Interviewer: A tyrosine stands on a strand of the bacterial ribosome-associated translation inhibitor RaiA, amid the surface a nanobody is modelled to cover.

The target sequence is: MLPVQITVRDFDLSPAVEDHIRKRAEKLTRVCRRVSSCRVVIELPQKHKHQGKLYNVRLDITVPGKELAVTRKCDEDIYVAIRDAFNAVERQLEEHSHIRQGRVKTHHHVMHGYVARLIAKEGYGFIRGVDGTEYYFSITNVHYPHFNQLLVGDAVEYTAEAVNEGWQAHHVVRERYNNHAEL

The starting nanobody is: EVQLLESGGGEVQPGGSLRLSCAASGFTLGNYVMSWYRQAPGKQREWVSTILPSGSTGYAESVKGRFTISRDNAKNTLYLQMSSLRAEDTAVYYCARAERRRAPGTSGDAEFVWGQGTLVTVKP

A model of the two together, with the target as the first chain:
């Protein structure tokens, strides 16, 4: 099941539109089976009278170890904006699938990065390595501290494994510095 | 109050060097993930370099071998030594501190405290 998070700003989203978003998000796994999350942000920009009602739909699609597609589409019709955003993401995912033919790799040495994003209720997050690469991790990959004690922005050490369409971090440990005294 | 103040920007010829400084106040710089970003006119802000509390450093591919991030914890100051400058390095450079914060219910992305920026212009 694909985790889908929908954030709505400055208006109420109808259940019919929400259901439509979730159905479109499910179709992403047919294009790329390794999609790990779909984040949808819908807003009415705070433009005044000369722009009218333009819905802004932003999609953030994640595969293990990589934030893959960030798409932004606008339209007066919310269904059109959603369609256009998902169509653009599907195209990007198809291009990625054709390029990606790598072998599984593992980095056995200690790597360094920081927690760039946490989806705490779903039990996963992403590390931005100092090499510029994004690494997926879940609650089961964290050695110390407990996952629920990690903060966005914490510096971490980890090892990495190349998986299908990205990277996964293992043995995640918050970097040692005077953190217990300074928090 | 947390503040970041960049300085050291200016005009330089291709192949030249500059050192940017970012004076931090209101926090201990060495305890945070610190980064440099840059934004050329009409472009999105892009990551340049990061230094972790441990001292580990990383660089965007476009600047590797030419830029060096460093810090002086006694002066609470972050640096970016830039050399072999090119026209495409022209941008406003920003010092950034990653905030350490909880993500209690929904997605929590890294947020940054930003400085005001310092302009670097590499003349053609």
């Amino acid at each position: 099941m694909l985790p889908v998070q929908i954030t709505v700003r400055d208006f109420d989203l109808s259940p019919a539109v929400e259901d439509h978003i979730r159905k479109r998000a499910e179709k992403l796994t047919r294009v790329c089976r390794r999609v790990s999350s779909c984040r949808v942000v819908i807003e009415l920009p705070q433009k005044h009278k000369h722009q009218g009602k333009l819905y802004n739909v932003r999609l953030d699609i994640t595969v293990p170890g990589k934030e893959l597609a960030v798409t932004r589409k606008c339209d007066e019709d919310i269904y059109v904006a959603i369609r256009d955003a998902f169509n653009a993401v599907e195209r990007q995912l198809e291009e990625h699938s054709h390029i990606r033919q790598g072998r599984v790799k593992t980095h056995h040495h200690v790597m360094h990065g920081y927690v760039a994003r946490l989806i705490a209720k779903e039990g996963y997050g992403f590390i931005r390595g100092v090499d510029g690469t994004e690494y997926y991790f879940s609650i089961t990959n964290v050695h110390y501290p407990h996952f629920n004690q990690l903060l966005v922005g914490d510096a971490v050490e980890y090892t990495a494994e190349a998986v299908n369409e990205g990277w996964q971090a293992h043995h995640v440990v918050r970097e040692r510095y005077n953190n217990h005294a300074e928090l | 109050e947390v503040q970041l103040l960049e300085s050291g920007g200016g005009e330089v010829q291709p192949g030249g060097s500059l050192r940017l400084s970012c004076a931090a106040s209101g926090f201990t710089l060495g305890n945070y993930v610190m980064s440099w970003y840059r934004q050329a006119p009409g472009k999105q802000r892009e990551w340049v370099s990061t230094i972790l509390p441990s001292g580990s450093t990383g660089y965007a591919e476009s600047v590797k071998g030419r830029f060096t991030i460093s810090r002086d914890n006694a002066k609470n100051t972050l640096y970016l030594q830039m050399s072999s400058l090119r026209a495409e390095d022209t941008a406003v450079y920003y010092c950034a501190r990653a905030e350490r914060r909880r993500a209690p219910g929904t997605s929590g992305d890294a947020e940054f405290v930003w400085g005001q920026g310092t302009l670097v212009t590499v003349k053609p």

How do they meet?

Designer: Every structure and outcome here is a prediction, with none measured by experiment. That tyrosine, target Y114, lies against binder V33 in CDR1. CDR2 meets target H112, V130 and E175, while CDR3 forms backbone hydrogen bonds with target A116, L118 and V152. Numbering is sequential along each chain; the residues we discuss up to 110 are the binder's, and higher ones are the target's.

Interviewer: What does L52A+S56H do in CDR2?

Designer: It performs about the same in silico, so the start remains the current lead. L52 rests against H112, G113 and V130, whereas alanine only grazes H112 and V130. H56 adds a hydrogen bond to H112, and binder W47 and T50 settle against V130, though S54 loses a hydrogen bond to E175. Gains and losses may cancel.

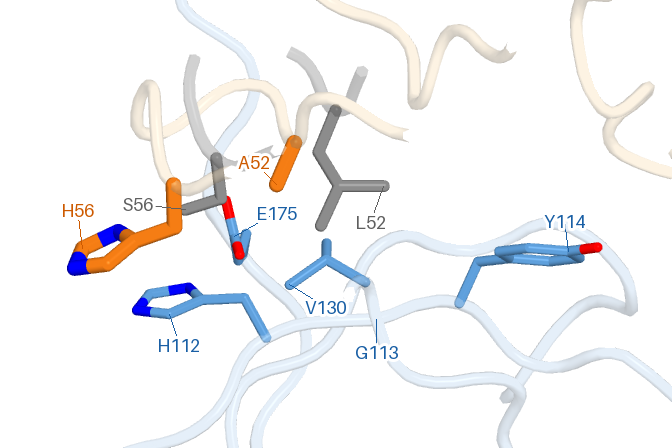
L52A+S56H near target H112, V130 and E175, with old side chains gray, new ones orange and target residues blue. The close-ups each come from a single predicted structure, whose polar contacts are dashed; a bond that most other predictions lack is treated as absent in the text.

Interviewer: And S54N+R100Q?

Designer: That design is expected to be a far weaker binder. In the current lead, S54 hydrogen-bonds to E175, and R100 in CDR3 forms a salt bridge with D154. Asparagine is longer than serine and glutamine is uncharged, so either swap could hurt, but no reliable pose emerges to show how.

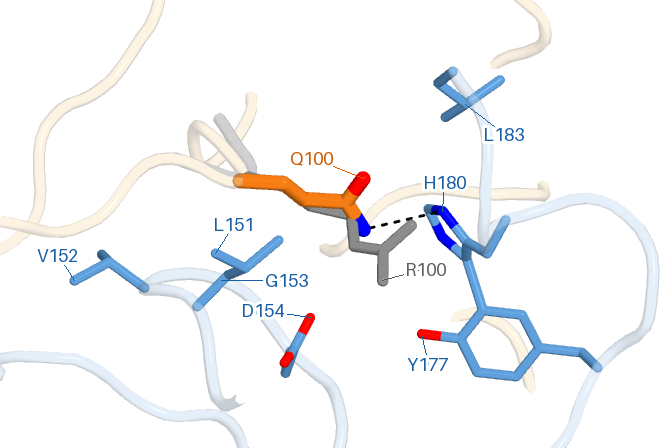
R100Q near target L151, G153, D154 and Y177.

Interviewer: How about P104D+G108V in CDR3?

Designer: It underperforms in silico. P104 only brushes K121, while the backbone of G108 bonds to that of L118. The variant's placement is uncertain, so the contacts cannot explain the drop or pin it on either swap.

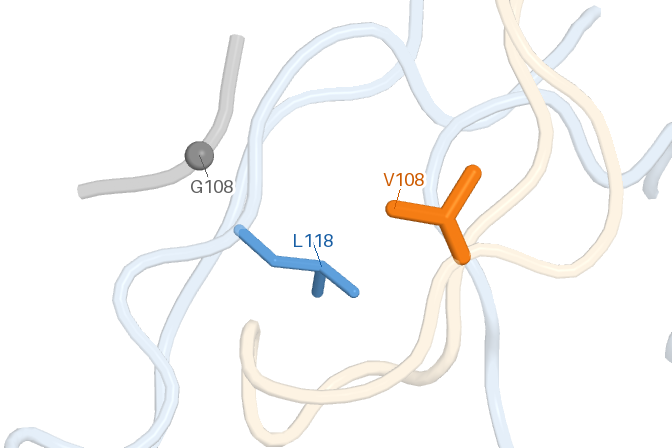
G108V beside target L118, overlaid on the earlier design's pose.

Interviewer: What happens with V33W alone?

Designer: A much weaker binder is expected. V33 sits against Y114 and A155, and with tryptophan the nanobody finds no convincing position. The large ring probably overfills a space that suits valine.

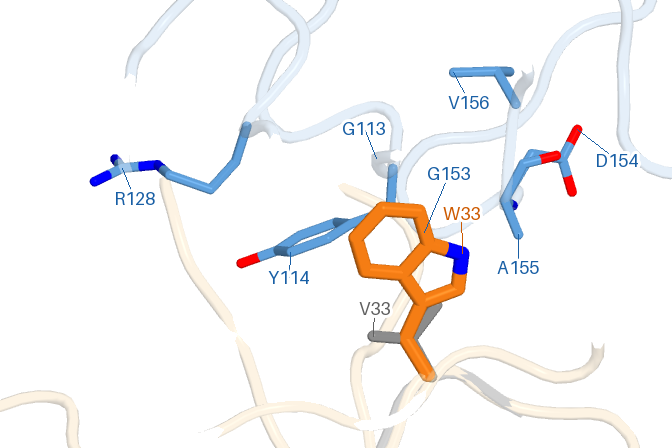
V33W near target Y114 and A155, overlaid on the earlier design's pose.

Interviewer: And A98V, early in CDR3?

Designer: It outperforms the start in silico and becomes the current lead. Alanine makes no lasting contact with the target, but valine reaches Y114. Its extra methyl groups likely help by covering more of the aromatic ring.

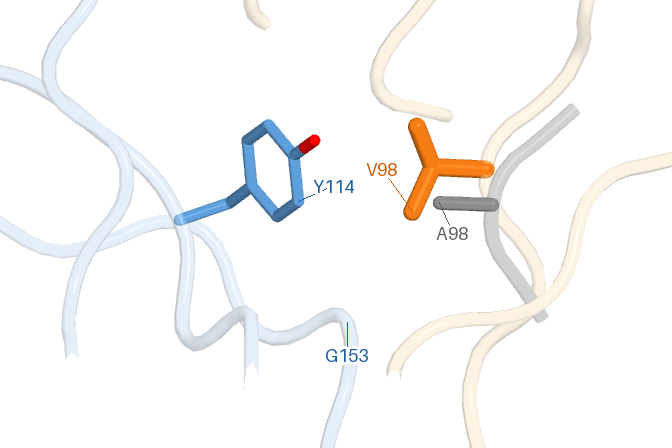
A98V beside target Y114 and G153.

Interviewer: From there, what about V98P+A103R?

Designer: This design underperforms badly in silico, and valine stays. It replaces the side chain touching Y114 and puts a long, charged one at 103, which had no stable contact. Proline might distort the loop or arginine might crowd it; without a trustworthy pose, both remain possible.

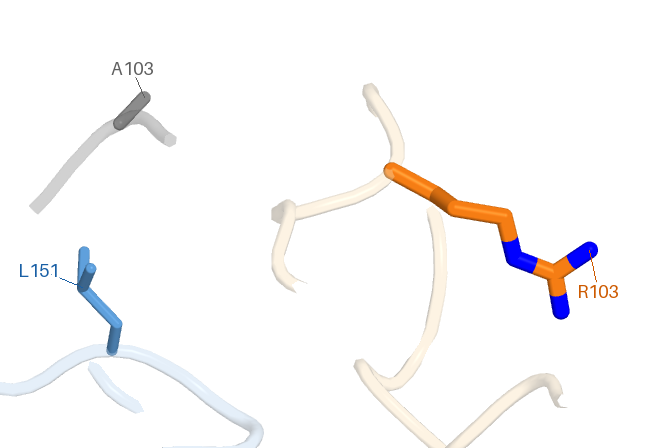
A103R near target L151, overlaid on the earlier design's pose.

Interviewer: How does S54T+G58Q fare?

Designer: It is expected to bind far more weakly. S54 bonds to E175 and G58 skims V130, while the variant cannot be placed with confidence. Both swaps add bulk to CDR2, perhaps more than fits.

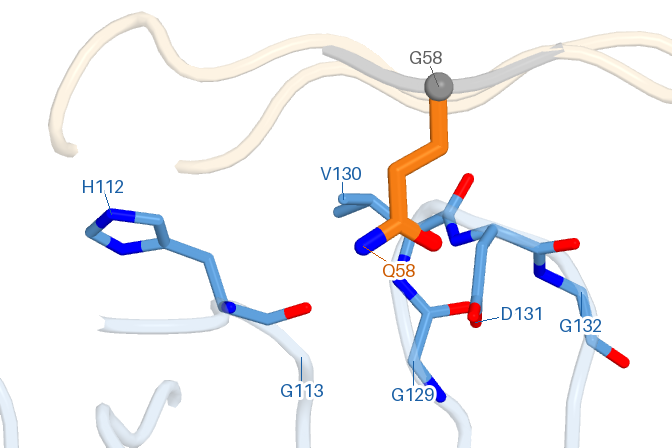
G58Q near target V130 and D131, overlaid on the earlier design's pose.

Interviewer: And L52N+R100Y?

Designer: In silico it underperforms by a wide margin. Asparagine puts a polar amide where leucine covers H112, G113 and V130, and tyrosine cannot keep the salt bridge to D154. Either loss could matter, and the new contacts are unresolved.

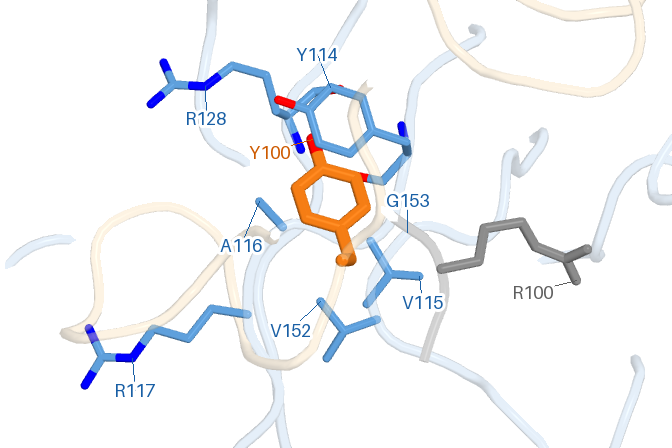
R100Y with target Y114, V152 and G153, overlaid on the earlier design's pose.

Interviewer: What about S54I by itself?

Designer: Expect a far weaker binder. Isoleucine lacks the hydroxyl that serine offers E175, and no dependable pose results. This swap isolates the position, which seems to need something small and polar beside that carboxylate.

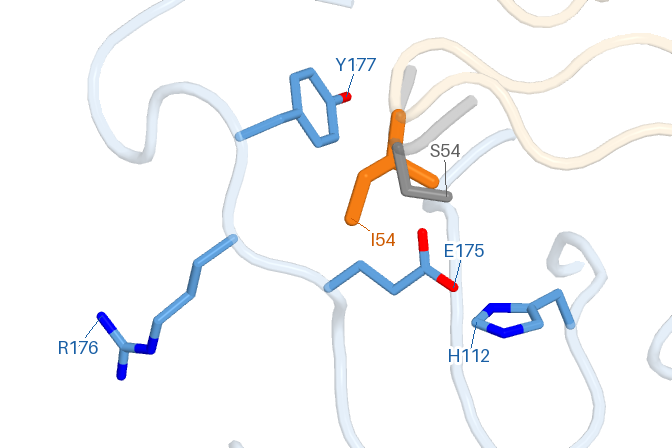
S54I near target H112, E175 and Y177.

Interviewer: What comes of N31R+G108V?

Designer: Predicted binding is essentially unchanged, so neither swap is kept. In CDR1, position 31 trades a hydrogen bond with E182 for a salt bridge. V108 retains the backbone bond to L118 and also touches V152. Valine can therefore fit here, which suggests the earlier drop with P104D+G108V involved the aspartate or the different background.

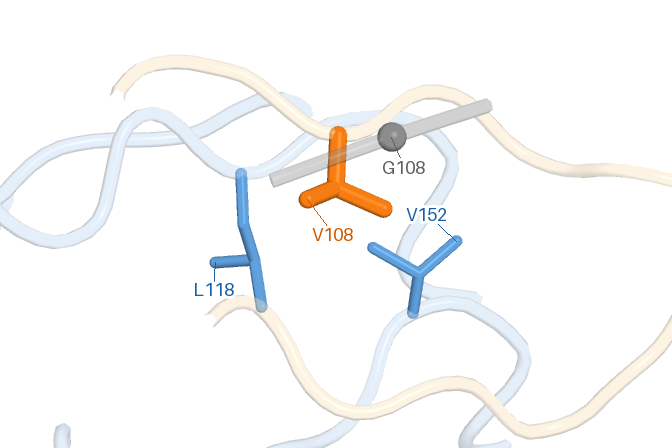
G108V beside target L118 and V152.

Interviewer: And N31R+T106G?

Designer: This one is expected to be a stronger binder, and both swaps join the current lead. T106 in CDR3 only brushes L118 and A120, whereas G106 makes backbone hydrogen bonds with A120 and K121. R31 gives up the bond to E182 and just grazes Y177. Glycine's flexibility may let the loop approach the target's helix, though neither swap is tested alone.

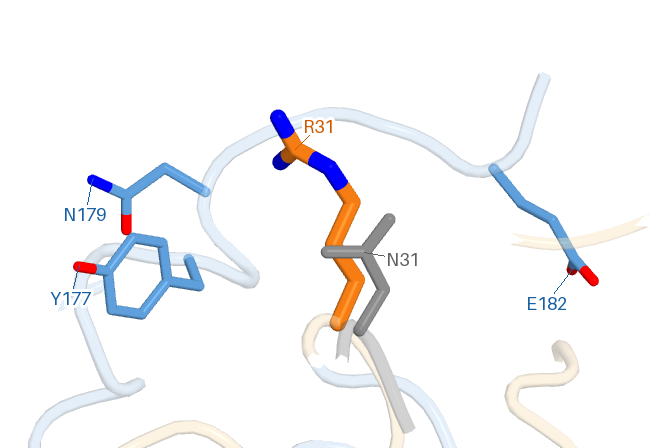
N31R near target Y177, N179 and E182.

Interviewer: What does R100P+G106P do?

Designer: It heavily underperforms in silico. P100 loses the D154 salt bridge and makes only glancing contacts around L151 and V152. P106 loses the bonds to A120 and K121, merely brushing I119. Binder P53 also leaves Y177, although V98 gains contact with G153. Proline restricts the backbone and has no amide hydrogen to donate, which plausibly suits this loop poorly.

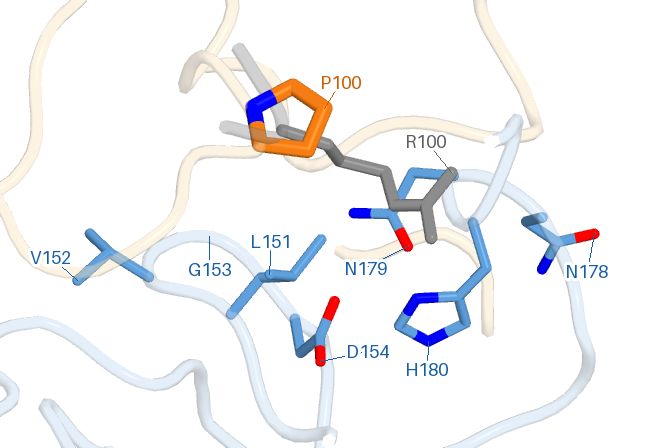
R100P near target L151, V152 and D154.

Interviewer: How about L52H+G58R?

Designer: Much weaker binding is expected. Histidine replaces the leucine lying against H112, G113 and V130, and arginine replaces a glycine right beside V130. The pose becomes uncertain, so excess polarity or bulk is only a possible explanation.

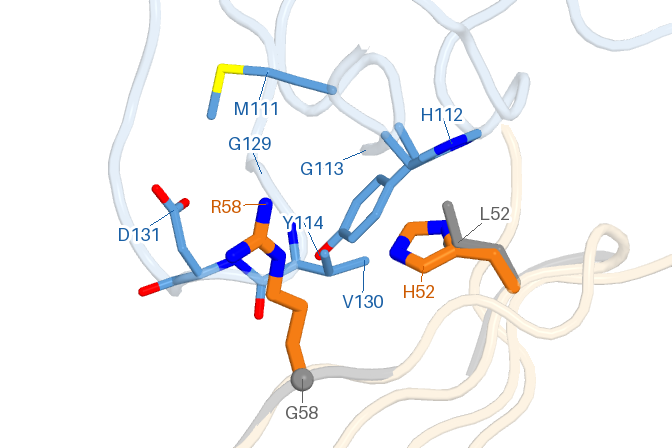
L52H+G58R near target H112, G113 and V130, overlaid on the earlier design's pose.

Interviewer: And S56Y+A110E?

Designer: It outperforms the current lead in silico and takes its place. Y56 lies against H112, as serine did. E110 in CDR3 keeps alanine's packing and backbone bond with A116, adding a hydrogen bond to Y114 and a salt bridge to R128. Neighbouring D109 loses its salt bridge to R117. Glutamate's new partners may outweigh that loss, but the tyrosine could contribute too.

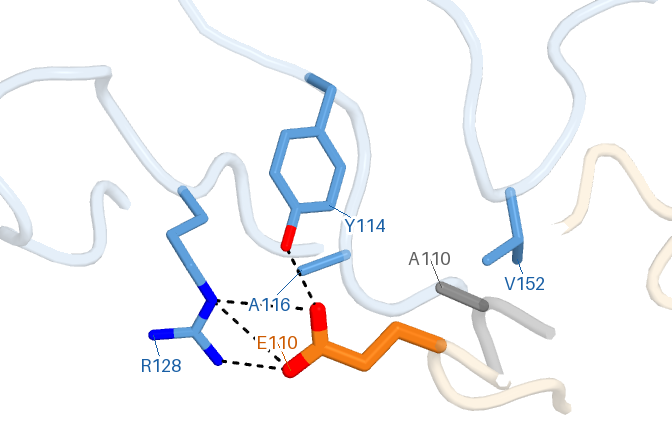
A110E among target Y114, A116 and R128.

Interviewer: What about G105W+D109Q?

Designer: It comes out about level in silico, and the current lead stands. Tryptophan, like glycine, hardly reaches K121, and glutamine rests against R117 as aspartate does. With that salt bridge already absent, removing the charge may cost little.

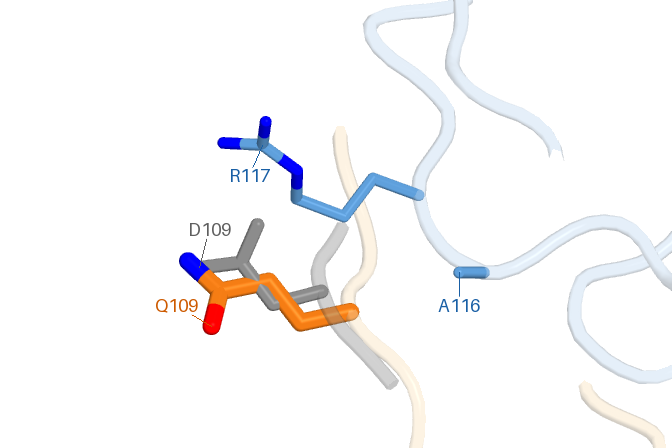
D109Q beside target A116 and R117.

Interviewer: Which design ranks best overall?

Designer: The one carrying N31R+S56Y+A98V+T106G+A110E, which has a confidently modelled interface and is expected to be a far stronger binder than the start.

Its sequence is: EVQLLESGGGEVQPGGSLRLSCAASGFTLGRYVMSWYRQAPGKQREWVSTILPSGYTGYAESVKGRFTISRDNAKNTLYLQMSSLRAEDTAVYYCARVERRRAPGGSGDEEFVWGQGTLVTVKP

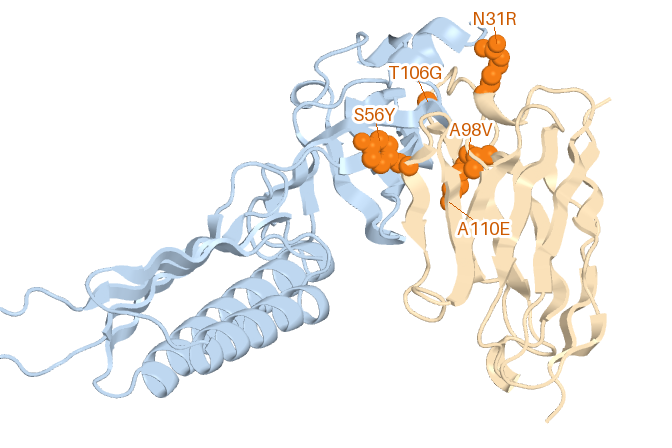
The whole final complex, with the target pale blue, the binder pale orange and side chains that differ from the start as orange spheres.

Interviewer: So what does this target want from a binder?

Designer: The predictions favor compact hydrophobic side chains against target Y114, with valine at binder positions 33 and 98. In CDR2 they favor a small hydrogen-bonding serine at 54 for E175 and, judging from paired swaps, leucine at 52 over H112 and V130, with glycine at 58.

In CDR3 they favor a positive charge at 100 facing D154, and a backbone able to bond with A116, L118, A120, K121 and V152. Flexible glycine at 106 and glutamate at 110, reaching Y114 and R128, fit that picture, though they share credit with R31 and Y56 respectively. Positions 105, 108 and 109 appear more tolerant.

The clearest things to avoid are tryptophan at 33 and isoleucine at 54. Paired swaps also argue against polar replacements at 52, bulk at 58, removing the charge at 100, and proline at 98, 100 or 106.